A tyrosine flanked by two arginines marks one end of the binding site on ribosomal protein uL6 from Corynebacterium aurimucosum. From there the site runs across a patch of leucines to a second basic cluster. The binder was a helical minibinder of 77 residues. All structures and verdicts on binding here came from computation, not experiment.

Target sequence: MSRIGLAPIAVPKGVDITINGQVVNVKGAKGTLEVELPEPITAAVEDDEIKVSRPDDDRKNRALHGLARSLVNNAVVGVTEGYTKKMEIFGVGYRVQQKGKDLEFSLGYSHPILIEAPEGITFAVDGATKLSVSGIDKQLVGQVAAYIRRLRKDDPYKGKGIRYDGEQVRRKVGKTGK

Starting binder: DEDAEILREFVKFLYKHFVKFFPEELEKEDFPEIFKSNVNIEELKEILSENGEDFEDEESILDLAWKAFKSLMEEEQ

Backbone model:
């Protein structure tokens, strides 16, 4: 038995799954997501589990099967627990402020930068240098976080910029990277 | 020879369904977070290995995935 792709996905309490052709609709407490499965991968709900199936053991179908399972699982976690990407700003005078639903950044440019919260995304700040991006759609959270990081890329030599929480950045010459 | 054919097909599917939220040209340093928002890299490495595509580490997967993704973007210009 394959270690990946054959394991069923448990359907948590409060999550409703509807499958229409290649589209898996996932509805939970935090909202609703749709996942498109790559052909020829299919899914069905059986006994409070989502079973993702492949038509054969061809290498391509085995890989697509694992991908599809991962995408469905991400949606289930998203509508129940949600996703949060934490970020931190480094640099003297660099800061973030919450403006209603939006964020306003001071990053050393001649003007502040306003980032409007996209639909499905919630911003939060902690102090002046820490922020988070939250939502049910993992892909969207990741893209928004990547965009915010681009506003002032971290300069490993100078230690200024915006980082994901836990991001490994070389801070100074001579630090062991092993 | 088309090394890592399975990984390239994986990237092709993700590209087909990729929805850019902020209209920006992607750069290499943006890609890891965006790619990992779709897939668990350790799980992907195991899937690839089971199908004959072995990678030493996460970075080697990300480097090839970025090249494949970028190539698809360039084909659409």
């Amino acid at each position: 038995m394959s270690r990946i792709g054959l394991a069923p996905i448990a359907v948590p309490k409060g999550v409703d799954i509807t499958i229409n052709g290649q589209v898996v609709n996932v509805k939970g407490a935090k909202g609703t997501l749709e996942v498109e499965l790559p052909e020829p991968i299919t899914a069905a709900v059986e006994d409070d589990e989502i079973k993702v199936s492949r038509p054969d053991d061809d290498r391509k179908n085995r890989a697509l099967h694992g991908l599809a399972r991962s995408l469905v699982n991400n949606a289930v976690v998203g509508v129940t627990e949600g996703y949060t990407k934490k970020m931190e700003i480094f640099g003297v005078g660099y800061r973030v402020q919450q403006k209603g639903k939006d964020l306003e950044f001071s990053l050393g440019y001649s003007h502040p930068i306003l980032i409007e919260a996209p639909e499905g995304i919630t911003f939060a700040v902690d102090g002046a240098t820490k922020l988070s991006v939250s939502g049910i759609d993992k892909q969207l959270v990741g893209q928004v976080a990547a965009y915010i990081r681009r506003l002032r890329k971290d300069d490993p030599y100078k230690g200024k910029g915006i980082r994901y929480d836990g991001e490994q950045v070389r801070r100074k010459v001579g630090k062991t990277g092993k | 020879d088309e090394d890592a054919e399975i990984l390239r097909e994986f990237v092709k599917f993700l590209y087909k369904h990729f929805v850019k939220f902020f209209p920006e040209e992607l750069e290499k340093e943006d890609f890891p977070e965006i790619f990992k928002s779709n897939v668990n890299i350790e799980e992907l490495k195991e899937i690839l290995s089971e199908n004959g595509e072995d990678f030493e580490d996460e970075e080697s997967i990300l480097d090839l995935a970025w090249k494949a993704f970028k190539s698809l973007m360039e084909e659409e210009q």

In the starting model, the binder's first helix lay against target K60, L67 and L71. The following loop and second helix covered target Q143, the tyrosine Y147, R150 and K153, while the third helix ran toward target R59.

## Variant 1: V19T, F22D

These loop mutations ranked worse than the starting design. Binder F22 had rested on target Y147, whereas aspartate found no lasting partner, and neighboring F21 lost target P118 and L140. Position 19 only grazed target Q143 either way, so lost aromatic packing seemed the likelier cause.

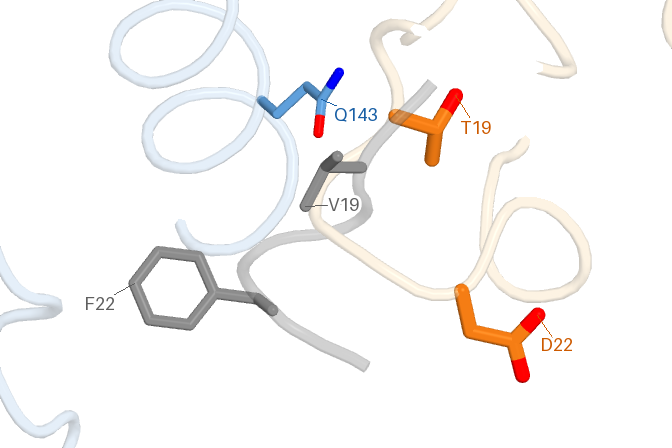
F22D and V19T near target Q143, with the old binder laid onto the new pose; old side chains are gray, new ones orange and target residues blue. In every panel, a dashed line is a polar contact in that particular model; only those that persist from model to model count as bonds in the text.

## Variant 2: S37T, E50L

The calculation disfavored this pair. In the second helix, T37 kept target K138 and added Q139 and a backbone hydrogen bond to N74. In the third, L50 settled against target R59. Binder F18 and F21, however, lost target Q143 and L140 respectively, which may have outweighed the gains.

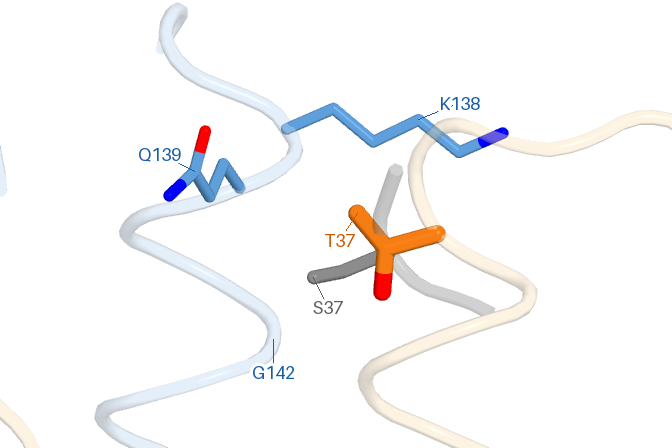
S37T with target K138, Q139 and G142.

## Variant 3: E24R, D30N

This variant ranked far worse. Binder E24 in the loop and D30 in the second helix had both formed salt bridges with target R150. With one charge reversed and the other removed, the binder could not be placed reliably, suggesting that this basic patch needed acidic partners.

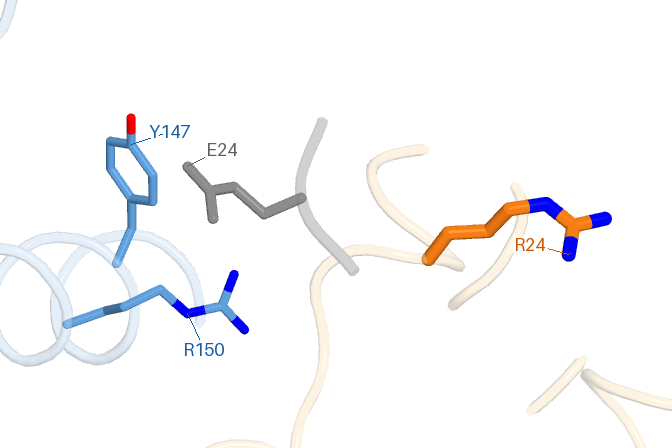
E24R beside target Y147 and R150, with the variant laid onto the earlier design's pose.

## Variant 4: E43A, E46N

These third-helix mutations were expected to reduce affinity. Alanine gave up the contact between binder E43 and target I4, while position 46 stayed peripheral. Farther away, binder E24 and E29 lost their packing on target Y147 and K153, so the cost may have been partly indirect.

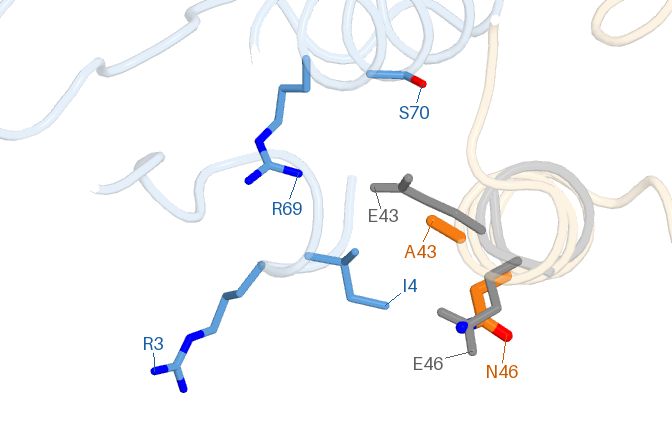
E43A and E46N with target R3, I4, R69 and S70.

## Variant 5: F18G, F21L, F22Y

Replacing these loop phenylalanines gave a worse ranking. Y22 still met target Y147, but G18 only brushed Q143. Binder F21 had covered target P118, L140 and V144, whereas leucine kept just P118. The smaller side chains probably left this greasy surface underfilled.

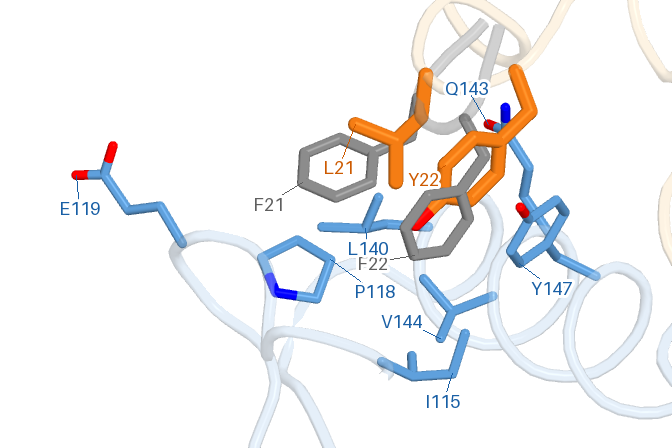
F21L and F22Y with target I115, P118, E119, L140, Q143, V144 and Y147.

## Variant 6: H17M, E29D

The ranking was essentially unchanged, and the starting design remained the reference. In the first helix, M17 traded histidine's hydrogen bond to target E36 for packing on L71. In the second, D29 kept target K153 and added a salt bridge and backbone hydrogen bond to R149. The effects may have been small or may have canceled.

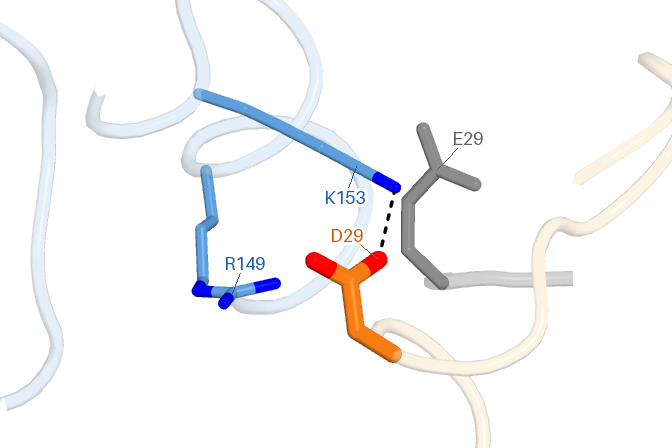
E29D with target R149 and K153.

## Variant 7: E29D, N51E

This pair ranked better and became the best design so far, carrying both mutations forward. D29 engaged target R149 in place of K153. In the loop after the third helix, E51 kept asparagine's contacts with target R59 and added a salt bridge to R62. An extra acid plausibly suited these arginines, though N51E was never tested alone.

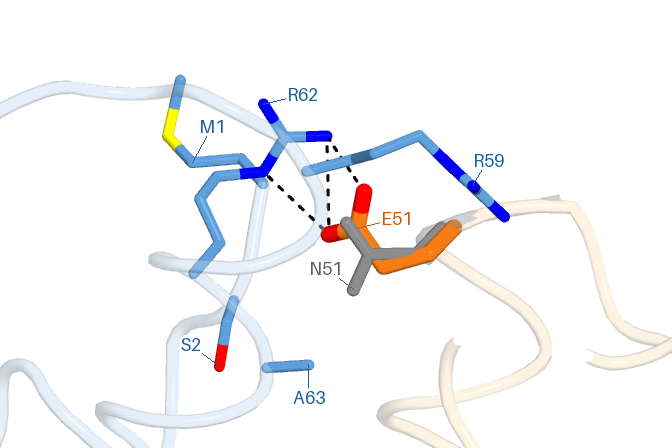
N51E with target M1, S2, R59, R62 and A63.

## Variant 8: F13H, H17M, F21E

Predicted affinity fell relative to variant 7. In the first helix, H13 kept target P38 and traded L37 and L71 for L67, while M17 moved to L71. In the loop, E21 abandoned the whole patch around target L140 that phenylalanine had covered, probably because a carboxylate suits hydrophobic surroundings poorly.

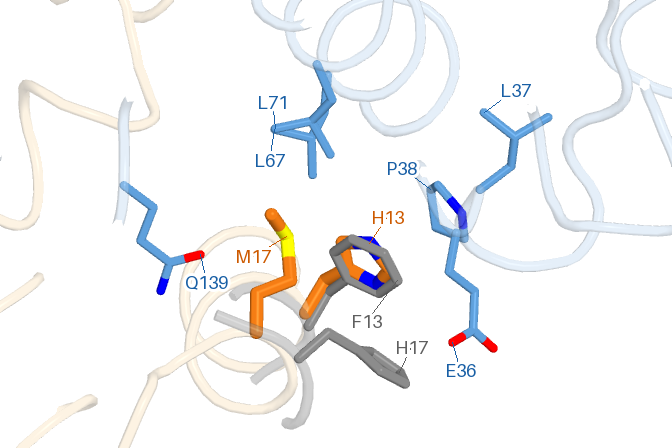
F13H and H17M with target E36, L37, P38, L67, L71 and Q139.

## Variant 9: E25R, S37L, E51V

The calculation strongly disfavored this combination. R25 preserved the loop's backbone hydrogen bond to target R150 but put a positive charge beside it. V51 lost the salt bridge to target R62. L37 spread onto target Q139 and G142, yet any benefit was apparently outweighed by the less acidic surface.

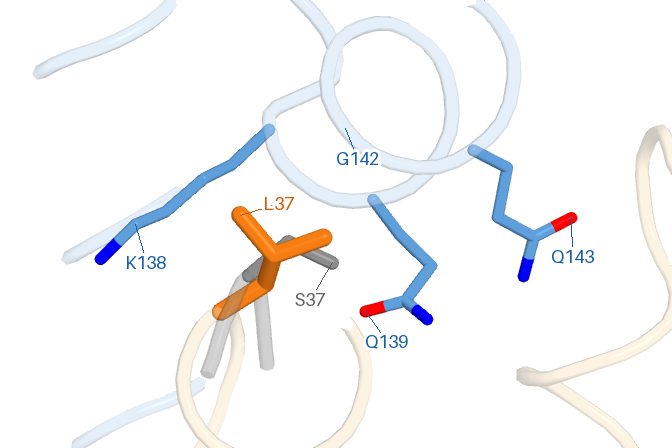
S37L with target K138, Q139, G142 and Q143.

## Variant 10: E50A, E51D

These mutations at the end of the third helix ranked worse. Position 50 remained marginal. D51 paired with target R59 but lost glutamate's packing and its link to R62, and binder E53 lost R59. The shorter acid may have lacked the reach to engage both arginines.

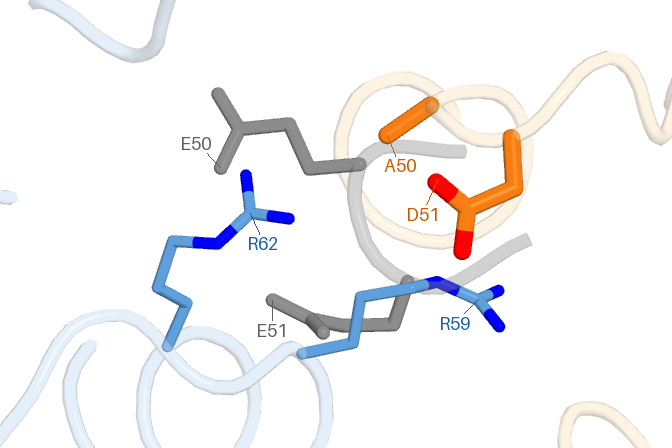
E51D and E50A near target R59 and R62, with the old binder laid onto the new pose.

## Variant 11: F21L, E27V, E53L

Together these loop mutations were expected to reduce affinity. L21 retained only target Q143. V27 lost salt bridges to target R150 and K153, and L53 lost one to R59, since neither could pair with a charge. The binder also shifted on the target, making individual effects hard to separate.

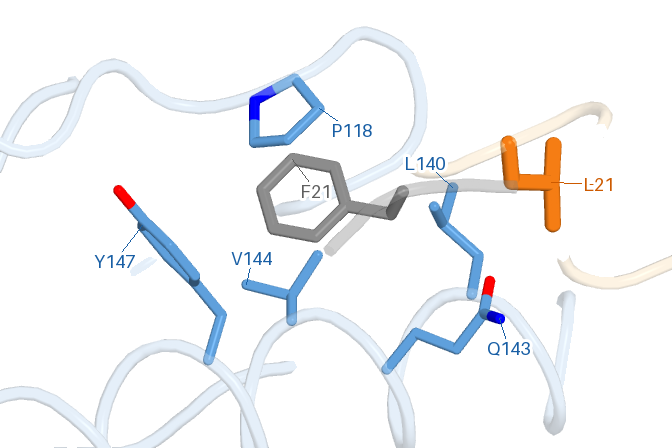
F21L with target P118, L140, Q143, V144 and Y147.

## Variant 12: F18V, E25Y, I47E

This variant fell far behind the best design so far in the ranking. In the loop, V18 met target Q139 and Y25 added packing on Y147 and R150, but binder F21 lost Y147. In the third helix, I47 had lain against target A63 and G66, whereas glutamate turned to R62. The new salt bridge may have been a poor exchange for that nonpolar fit.

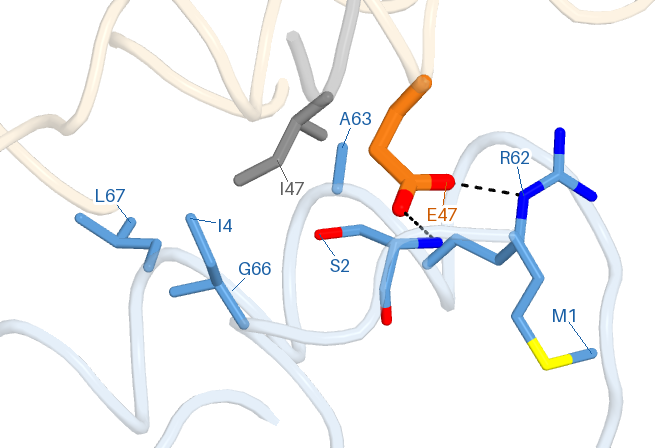
I47E with target M1, S2, I4, R62, A63, G66 and L67.

## Variant 13: E33P, E53K

A large drop in affinity was predicted for this pair. P33 kept target Y164 but lost G142 and the salt bridge to K85, and proline may also have strained the second helix. In the loop, K53 gave up target R59, as would be expected between like charges.

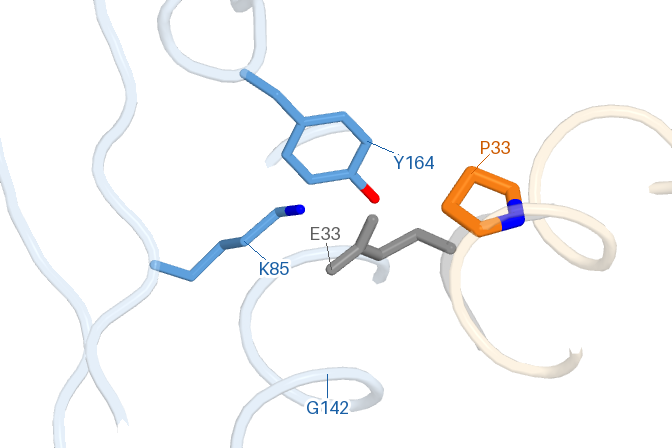
E33P with target K85, G142 and Y164.

## Variant 14: H17M, F21E, S37G

These mutations were disfavored. M17 exchanged target E36 for L71 and Q139, and G37 made backbone hydrogen bonds to target N74 and K138. E21 only skimmed target P118, again leaving the hydrophobic patch, which was the likeliest cost.

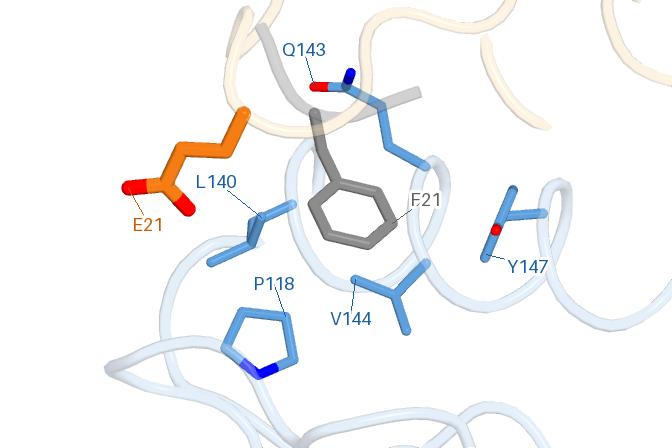
F21E with target P118, L140, Q143, V144 and Y147.

## Variant 15: D3S, F10V, F13H

These first-helix mutations ranked better than variant 7 and were all kept. S3 hydrogen-bonded to target R59, where aspartate had had no stable partner. V10 largely withdrew from target A63, L64 and L67. H13 packed on target E36, L37, P38 and L67 and hydrogen-bonded to the E36 backbone, which phenylalanine's ring cannot do. The smaller valine may have let the helix resettle, but no mutation could be credited alone, and F13H had also appeared in the disfavored variant 8.

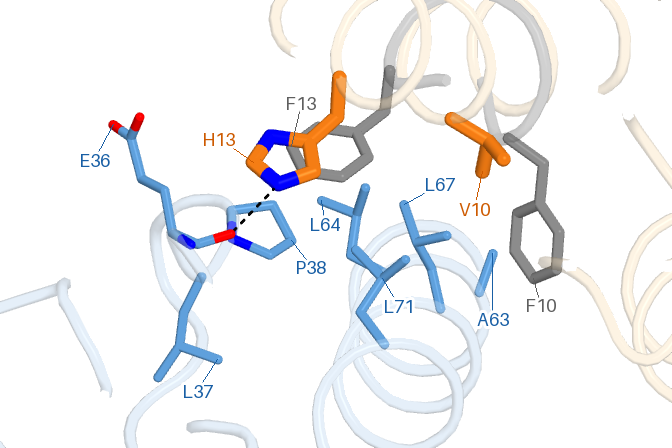
F13H and F10V with target E36, L37, P38, A63, L64, L67 and L71.

## What the predictions favored

Variant 15 was the best overall, combining D3S, F10V, F13H, E29D and N51E. It ranked far above the start, and its interface was confidently modelled.

Final binder: DESAEILREVVKHLYKHFVKFFPEELEKDDFPEIFKSNVNIEELKEILSEEGEDFEDEESILDLAWKAFKSLMEEEQ

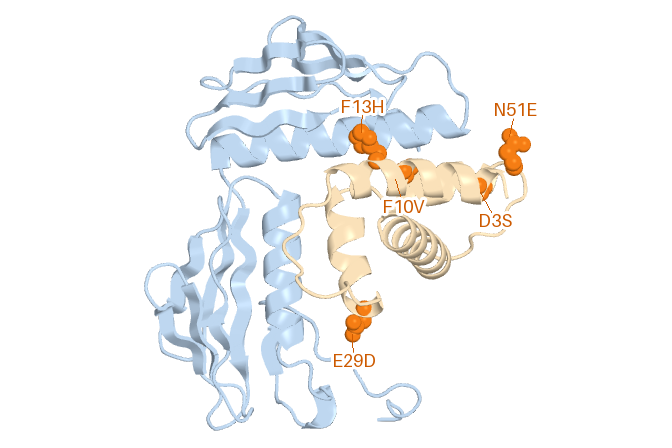
The final complex, with the target pale blue, the binder pale orange and side chains that differ from the start as orange spheres.

Because mutations came in groups, the preferences at single positions are inferences. The predictions favored an acidic face: binder residues 24, 27, 29 and 30 toward target R149, R150 and K153, E33 toward target K85, and glutamates at 50 and 51 beside target R59 and R62. Individual pairings varied between models, with binder E50 finally holding the bridge to R62.

They also favored phenylalanines at binder positions 18, 21 and 22 over target L140, Q143 and Y147, isoleucine at 47 and serine at 37. In the first helix, histidine at 13 suited the surface around target E36 and L67 when accompanied by V10 and S3. The calculation disfavored variants with positive charges facing the arginines, acids or smaller residues replacing the loop phenylalanines, or proline in the second helix.